Engineer: The target is a cyclophilin-like fold protein from Saprospira.

Target sequence: MQFQLVNERFMLHGRLFDNAWANALSQELPLKQLLVEDYAGCEKIMRRPKKLQSAQALGGHAARAGELCYYAPWGNLCLFYKDFRYADGLLLLGQVHEPAQSWSSIDDIYFDFQLIH

Starting nanobody, numbered sequentially along the chain: QVQLQESGGGLVQPGGSLTLSCAASGYDDDILATGWFRQAPGKENEGVAAITLDGDFTTYADSVKGRFTISRDNAKDTVYLRMNSLKPEDTAIYYCASTDRRGRRMFDPNYWGQGTQVTVSS

Folding the sequences together gives this model.
């Protein structure tokens, strides 16, 4: 499945992988007016009011730049622009195609998160 | 402000059990998780276990998996650490700690208790 993160100034493209947690996210798209915040100089986070649900057991992941992840303990979507060490509860959902340098400066900006055909 | 009070520490023989309690007060809306850290003499502080505020996620250090259990009582704002099969290397000061939204992950505490001593010795 392919997606966009889009507003008046930016358009980012990516794909969701074929796994239960990524599928759970896709069933909630589109998400309108999703605030994208910089976090700790390593990732962009998108906070959500409710957590995703899936029957698949939680695991962990060591994120790489460009990856879209879900951090289950906080219920946040995480878009990494730098590699990050393994974290229990961090789940790989997909990746953004654009190089991290083109979007790593984004902070406090709203985006629509939507699937594309 | 957030205050954390530990209790339940003490002296126990190897193979024994203890349950630590952490009572919290002065919570604000931003607390996301509470957990336990420990510091043995001459060692760095290490995360032991943590639980989310709603109780749906727990994490443990590899060295305590299968022996320690973290839990919470939401009605009393209290977090427990049940420690079974204690070993001499578990001897440390155990600190309750809480993480708010500024924490990147569950082991990034912003608030600390005073600590309680656990000693495992024959």
């Amino acid at each position: 499945m392919q997606f966009q993160l889009v507003n008046e100034r930016f358009m980012l493209h990516g794909r969701l992988f074929d796994n239960a947690w990524a599928n759970a996210l896709s069933q909630e798209l589109p998400l309108k007016q999703l605030l994208v915040e910089d976090y700790a100089g390593c990732e962009k986070i998108m906070r959500r009011p409710k957590k995703l649900q899936s029957a698949q057991a939680l695991g962990g992941h060591a994120a790489r730049a460009g990856e879209l992840c879900y951090y289950a303990p906080w219920g946040n979507l995480c878009l990494f622009y730098k590699d990050f060490r393994y974290a229990d509860g961090l789940l790989l959902l997909g990746q953004v195609h654009e190089p991290a340098q083109s979007w790593s400066s984004i902070d406090d900006i709203y985006f629509d998160f939507q699937l594309i055909h | 402000q957030v205050q954390l009070q530990e209790s339940g520490g003490g002296l126990v023989q190897p193979g024994g059990s203890l349950t630590l309690s952490c009572a919290a007060s002065g919570y604000d809306d931003d607390i996301l998780a509470t957990g336990w850290f420990r510091q043995a003499p001459g060692k760095e502080n290490e995360g032991v276990a943590a639980i989310t505020l709603d109780g749906d996620f727990t994490t443990y250090a590899d060295s305590v998996k299968g022996r320690f259990t973290i839990s919470r009582d939401n009605a009393k704002d209290t977090v427990y650490l049940r420690m079974n099969s204690l070993k001499p290397e578990d001897t440390a000061i155990y600190y309750c700690a809480s993480t708010d939204r500024r924490g990147r992950r569950m082991f990034d505490p912003n608030y600390w208790g005073q600590g309680t001593q656990v000693t495992v010795s024959s």

Analyst: Every structure and binding outcome here is computed, not measured.

Engineer: Would D28T/R101D/R105Y make the nanobody worse or better at binding?

Analyst: Worse, by prediction. In the binder's CDR3, Arg105 starts with a salt bridge to target Glu43, and Arg101 makes a backbone hydrogen bond to target Tyr39. Binder Asp28 has no steady contact. The variant has no reliable pose, so the cause is unclear.

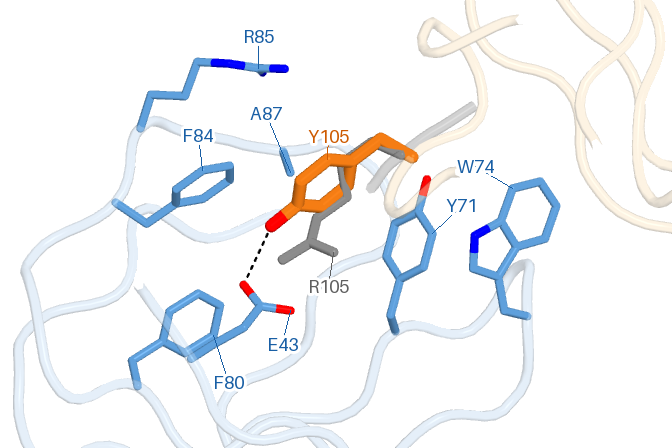
R105Y near target Glu43, Tyr71 and Phe84, with the old side chain gray, the new one orange and target residues blue. In every panel, a dashed line is a polar contact in that particular model; a bond that most other predictions lack is treated as absent in the text.

Engineer: Does R105S alone strengthen or weaken the complex?

Analyst: It is predicted to weaken it. Besides its salt bridge, the arginine rests against target Tyr71 and Phe84. The new pose is uncertain, but serine is probably too short to replace those contacts.

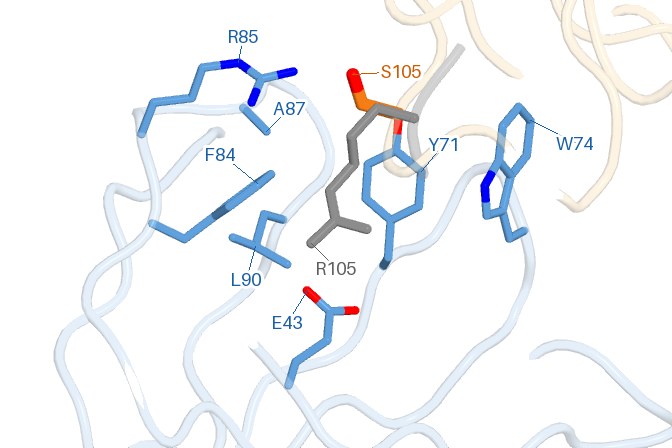
R105S near target Glu43, Tyr71 and Phe84.

Engineer: Can you tell me if F57L/T58I/G103T makes a weaker binder?

Analyst: Yes, a far weaker one in the model. Phe57 in the binder's CDR2 lies against target Leu58, Pro73, Asp88 and Gly89, while binder Thr58 has no lasting contact. Binder Gly103 hydrogen-bonds through its backbone to target Tyr39 and Trp74. Lost packing or crowding could be responsible, but no dependable pose emerges.

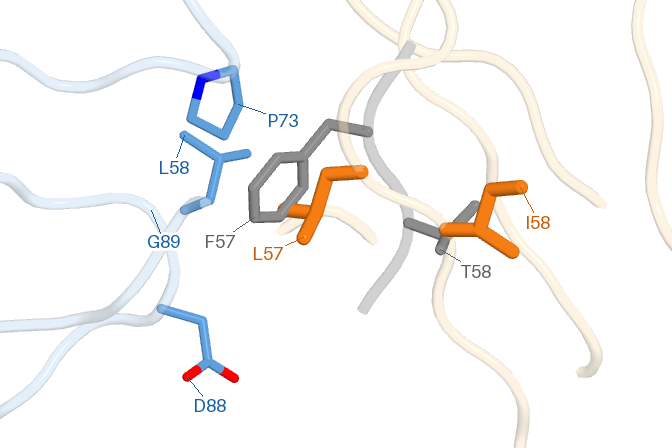
F57L/T58I near target Leu58, Pro73, Asp88 and Gly89.

Engineer: Would binding be worse or better with D56S/F57M/T99L?

Analyst: Far worse, as computed, with no trustworthy pose. The binder gives up the charge that pairs Asp56 with target Lys51, trades its Phe57 ring for a flexible chain, and adds bulk where its Thr99 meets target Trp74. Any of these could matter.

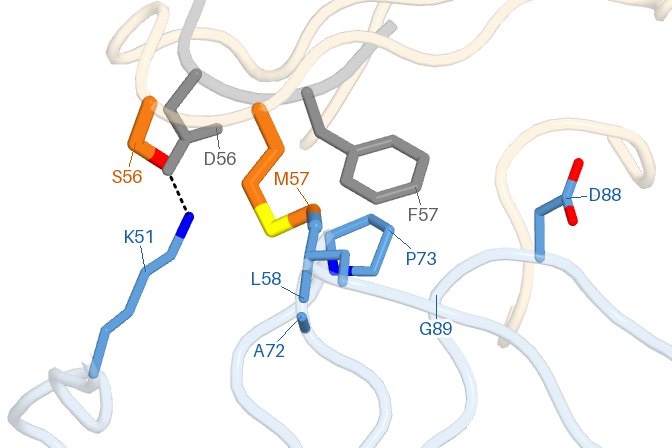
D56S/F57M near target Lys51, Leu58 and Pro73.

Engineer: Does T58N/G103V strengthen the complex or weaken it?

Analyst: It greatly weakens the predicted complex, leaving the pose unresolved. Since binder Thr58 has no steady contact, I suspect the valine. A branched side chain may not fit where the binder's backbone approaches target Tyr39 and Trp74.

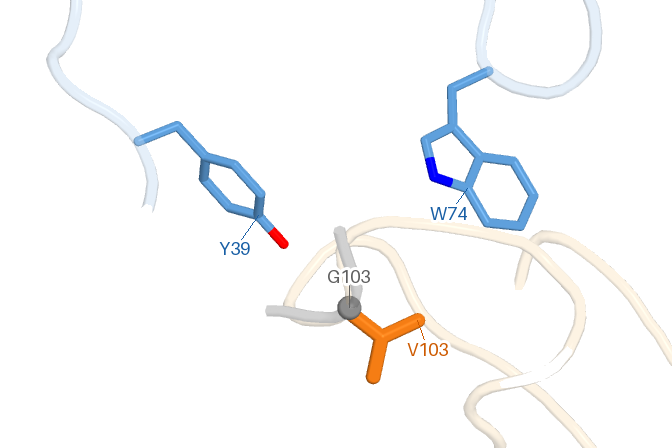
G103V beside target Tyr39 and Trp74.

Engineer: Is the binder weaker with R104G/R105Y?

Analyst: Not weaker, just about equivalent in the prediction. Binder Gly104 keeps the backbone bonds to target Tyr39 and Trp74 but loses the arginine's packing, and binder Arg102 loses its bond to Tyr39. The new tyrosine replaces the salt bridge to target Glu43 with a hydrogen bond and touches target Tyr71, Phe84 and Ala87. Gains and losses may cancel, and the starting design remains the running best.

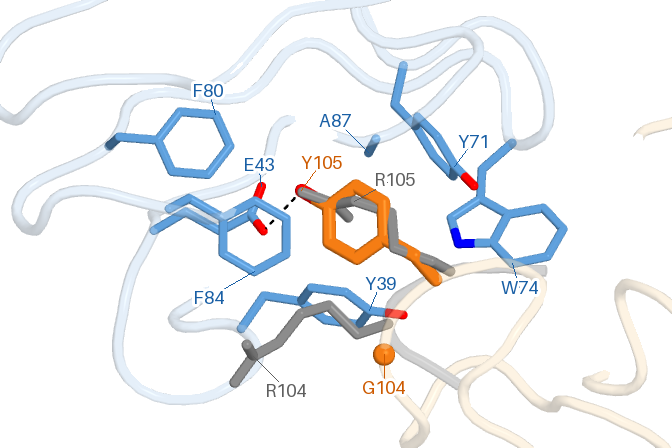
R104G/R105Y among target Tyr39, Glu43, Tyr71 and Phe84.

Engineer: Would T52N/D56G/R101N bind worse or better?

Analyst: Worse, the model says. Removing binder Arg101 might ease repulsion from target Arg47, but the round also removes the salt bridge to target Lys51 and replaces binder Thr52, which touches target Pro73. Without a firm pose, these effects can't be separated.

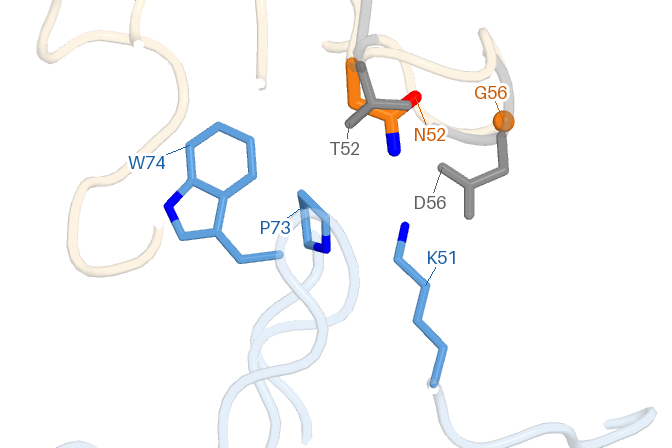
T52N/D56G near target Lys51, Pro73 and Trp74.

Engineer: Does F57V/R101Y/G103T tighten or loosen the complex?

Analyst: It is expected to loosen it greatly, and the new contacts are uncertain. The binder again loses its ring against target Pro73 and gains a branched residue beside target Tyr39. Both are plausible causes, though R101Y may contribute.

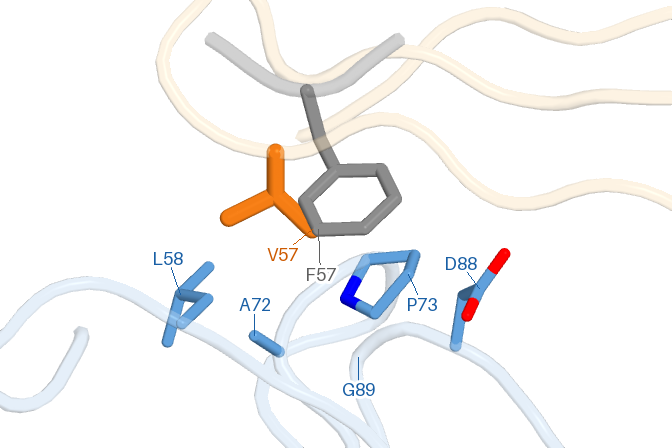
F57V near target Leu58, Pro73 and Asp88.

Engineer: I wonder whether G103S/R104G/R105Y makes a weaker binder.

Analyst: Not weaker; predicted stronger, in fact, and it becomes the running best. R104G/R105Y was neutral, so binder Ser103 makes the difference in this setting. It keeps a backbone bond to target Trp74, while binder residues 101 to 103 lose theirs to target Tyr39, which now meets binder Tyr105 and hydrogen-bonds to binder Asp108. Binder Arg101 trades a like-charge encounter with target Arg47 for a backbone bond to it. The loop seems to settle into a better arrangement.

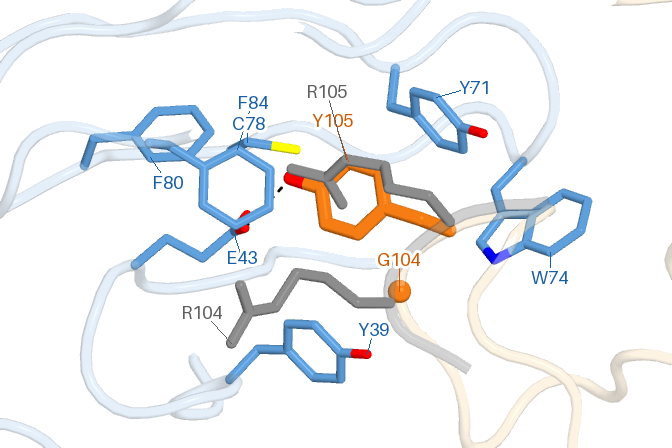
R104G/R105Y among target Tyr39, Glu43, Tyr71 and Trp74.

Engineer: On that design, would T52V/F57L/Y105F be worse or better?

Analyst: Far worse, by prediction, with no reliable pose. Phenylalanine lacks the hydroxyl that binder Tyr105 can offer target Glu43, and both other mutations alter residues touching target Pro73. The loss can't be assigned to one site.

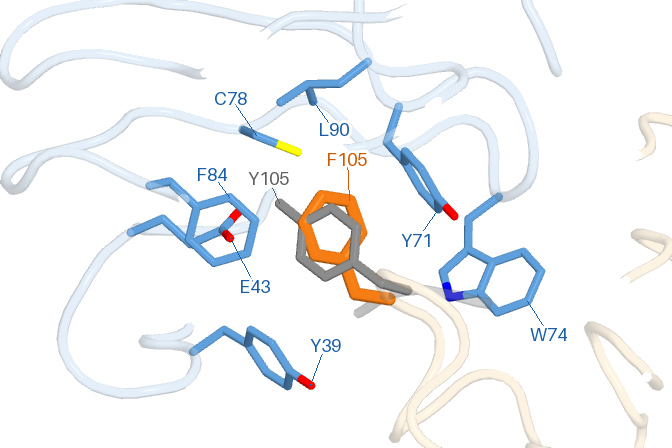
Y105F, laid onto the earlier design's pose, near target Tyr39, Glu43 and Tyr71.

Engineer: Does A33I/F57Q strengthen or weaken the complex?

Analyst: It sharply weakens the modelled complex, whose geometry becomes doubtful. Ala33 in the binder's CDR1 sits against target Trp74, where isoleucine may be too large. Polar glutamine may also cover target Pro73 less well than phenylalanine.

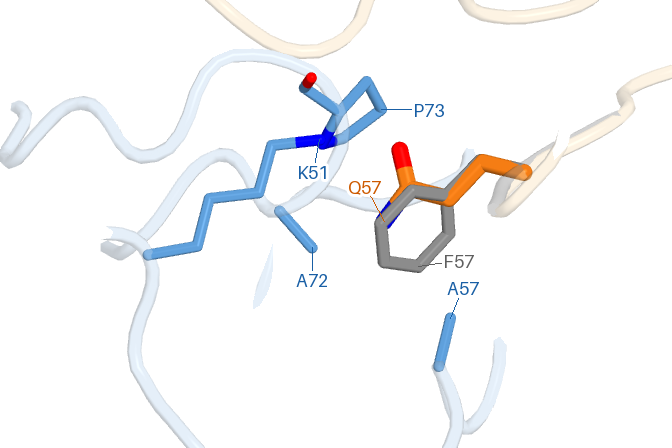
F57Q, laid onto the earlier design's pose, near target Lys51 and Pro73.

Engineer: Does M106V leave the binder weaker?

Analyst: No, it is computed to be roughly equivalent, and it isn't carried forward. Like methionine, valine packs against target Pro73 and Trp74 and keeps the backbone bond to target Tyr71. The salt bridge from binder Asp56 to target Lys51 disappears without an evident net cost.

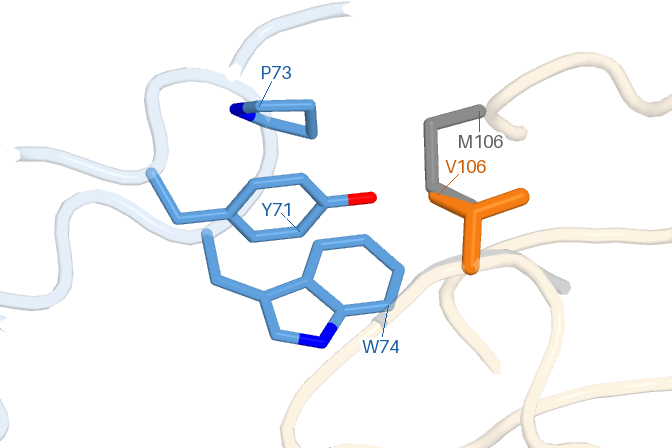
M106V beside target Tyr71, Pro73 and Trp74.

Engineer: Would D28T/S103G make binding worse or better?

Analyst: Far worse in the prediction. Binder position 103 loses its bond to target Trp74, binder Asp108 lets go of target Tyr39, and binder Arg101 exchanges its bond to target Arg47 for a like-charge contact. Binder position 28 has no steady contact either way, which suggests that serine organizes the loop, though D28T isn't tested alone.

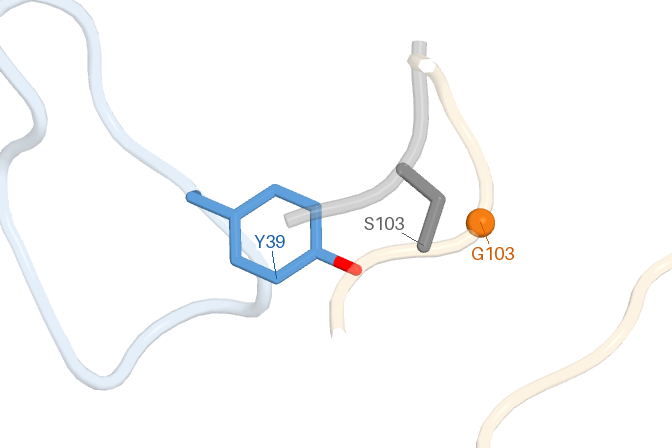
S103G beside target Tyr39.

Engineer: Does T99N/G104V strengthen or weaken the complex?

Analyst: It strengthens the predicted complex, and both mutations join the running best. Binder Asn99 touches target Trp74 as threonine did. Binder Val104 keeps the backbone bond to Trp74 and loses the one to target Tyr39, but now nestles against that ring and target Ile45. This hydrophobic packing is a likely benefit, although neither mutation is isolated.

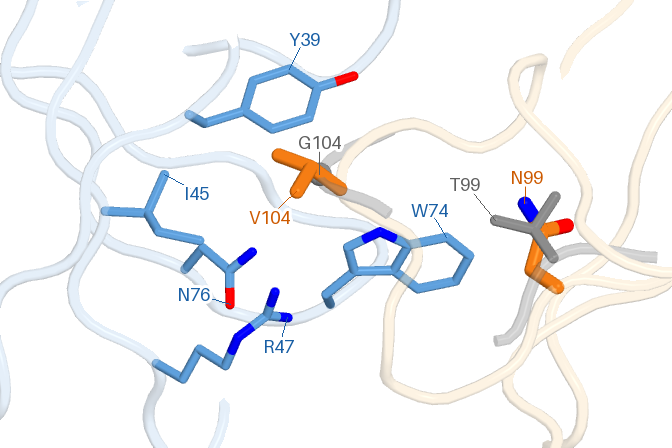
T99N/G104V near target Tyr39, Ile45 and Trp74.

Engineer: Can you tell me whether V104R makes a weaker binder?

Analyst: Yes, a much weaker one, as modelled. Arginine still touches target Tyr39 and Ile45 and even adds a salt bridge to target Glu43, so the contacts don't explain the drop. Perhaps, in this loop arrangement, partly burying a long charged chain costs more than the bridge repays.

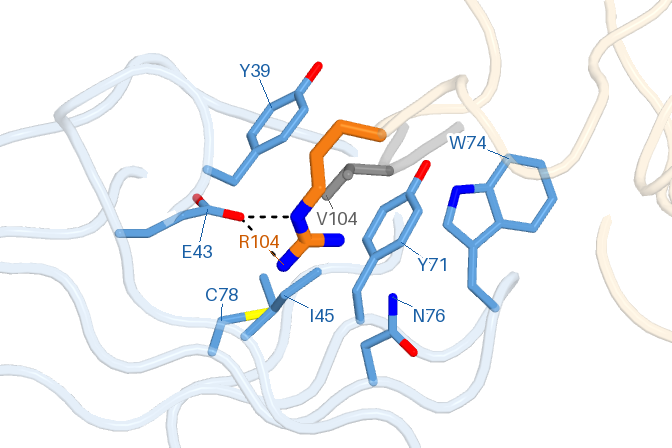
V104R near target Tyr39, Glu43 and Ile45.

Engineer: Would A33T/V104I/Y105S bind worse or better?

Analyst: Far worse, by computation, and it can't be placed reliably. Serine removes the binder ring that contacts target Tyr39, Glu43, Tyr71, Phe84 and Ala87. That echoes R105S, but the extra bulk beside target Trp74 and Ile45 could also hurt.

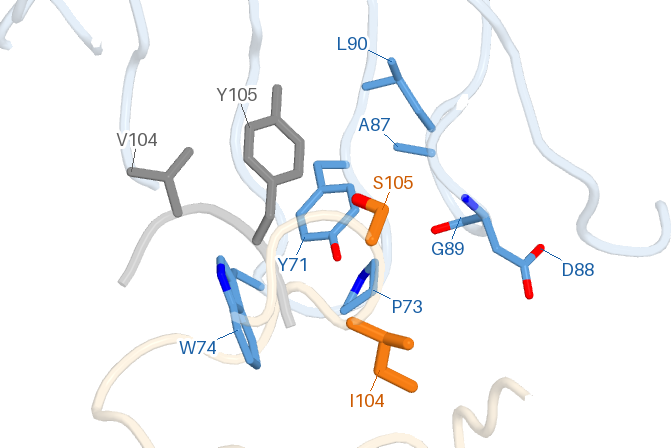
V104I/Y105S, laid onto the earlier design's pose, with target Tyr71, Pro73, Trp74 and Ala87.

Engineer: Does T52F/S103V strengthen or weaken binding?

Analyst: It is predicted to weaken it greatly, with no convincing pose. Phenylalanine may overfill the space beside target Pro73. Valine may disturb the backbone bonds that binder Ser103 now makes to target Arg47 and Trp74, consistent with earlier rounds that put a branched residue there.

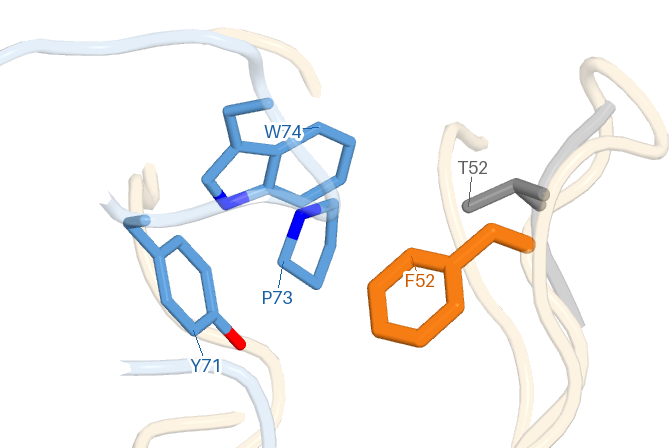
T52F near target Tyr71, Pro73 and Trp74.

Engineer: Is L32M/S103Y/M106V a weaker binder?

Analyst: Yes, far weaker in the model, despite added contacts from binder Val104. Binder Met32 only grazes target Trp74, where leucine packed, and binder Tyr103 keeps the backbone bond to Trp74 but loses the one to target Arg47. M106V preserves its contacts and was neutral earlier, so the other two mutations are likelier causes.

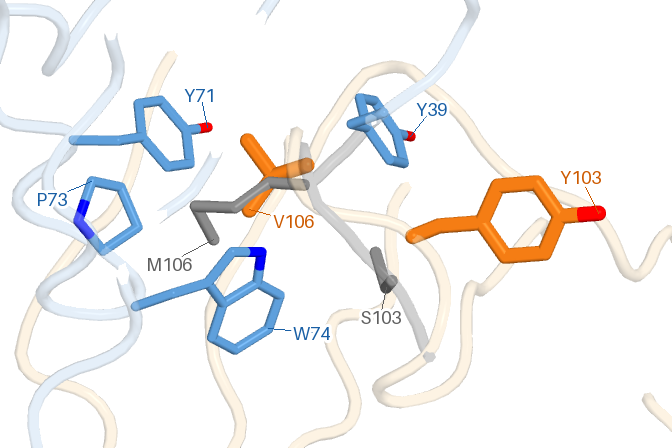
S103Y/M106V near target Tyr39, Tyr71, Pro73 and Trp74.

Engineer: Would M106I make binding worse or better?

Analyst: Better, by prediction, and it becomes the running best. Isoleucine keeps the backbone bond to target Tyr71 and the packing against target Trp74, while losing contact with target Pro73. The contacts don't explain the gain. It may be that isoleucine is less flexible than methionine while offering more hydrophobic surface than valine.

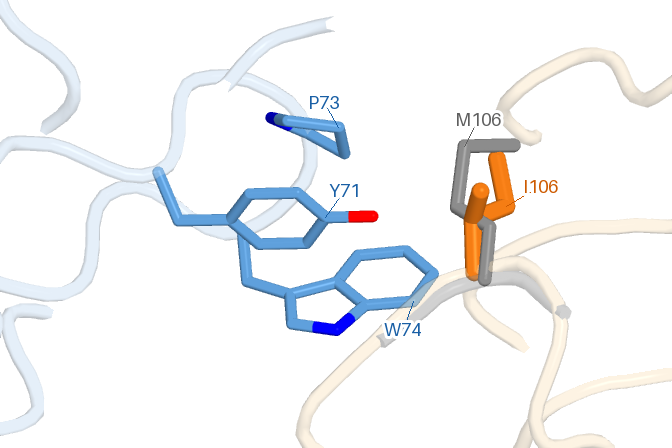
M106I beside target Tyr71, Pro73 and Trp74.

Engineer: Which design is best overall?

Analyst: The one carrying T99N/G103S/R104V/R105Y/M106I. It is predicted to bind far better than the start, with a confidently modelled interface.

Its sequence: QVQLQESGGGLVQPGGSLTLSCAASGYDDDILATGWFRQAPGKENEGVAAITLDGDFTTYADSVKGRFTISRDNAKDTVYLRMNSLKPEDTAIYYCASNDRRSVYIFDPNYWGQGTQVTVSS

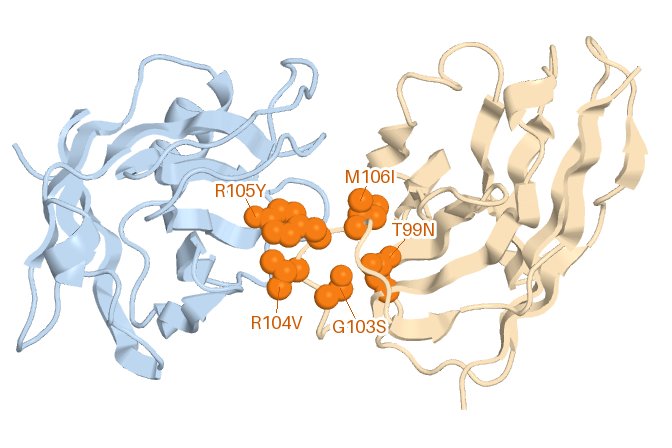
The whole final complex, with the target pale blue, the binder pale orange and side chains that differ from the start as orange spheres.

Engineer: What does this target want from a binder?

Analyst: The predictions favor a CDR3 whose backbone hydrogen-bonds to target Arg47, Tyr71 and Trp74. Along that binder loop, they favor a small serine at 103, a compact hydrophobic valine at 104 against target Tyr39 and Ile45, and isoleucine at 106 against target Trp74. At binder position 105, tyrosine both packs among the target's aromatic rings and hydrogen-bonds to its Glu43.

Around that core, the best model has binder Leu32, Ala33 and Asn99 on target Trp74, and binder Thr52 and Phe57 on target Pro73. Binder Asp56 and Asp108 pair with target Lys51 and Arg85, respectively. None of these positions is tested alone, although every round replacing binder Phe57 fares far worse.

On the binder, the predictions argue against branched or bulky residues at 103, serine at 105, and a return to arginine at 104, where a close hydrophobic fit appears to be worth more than an extra salt bridge.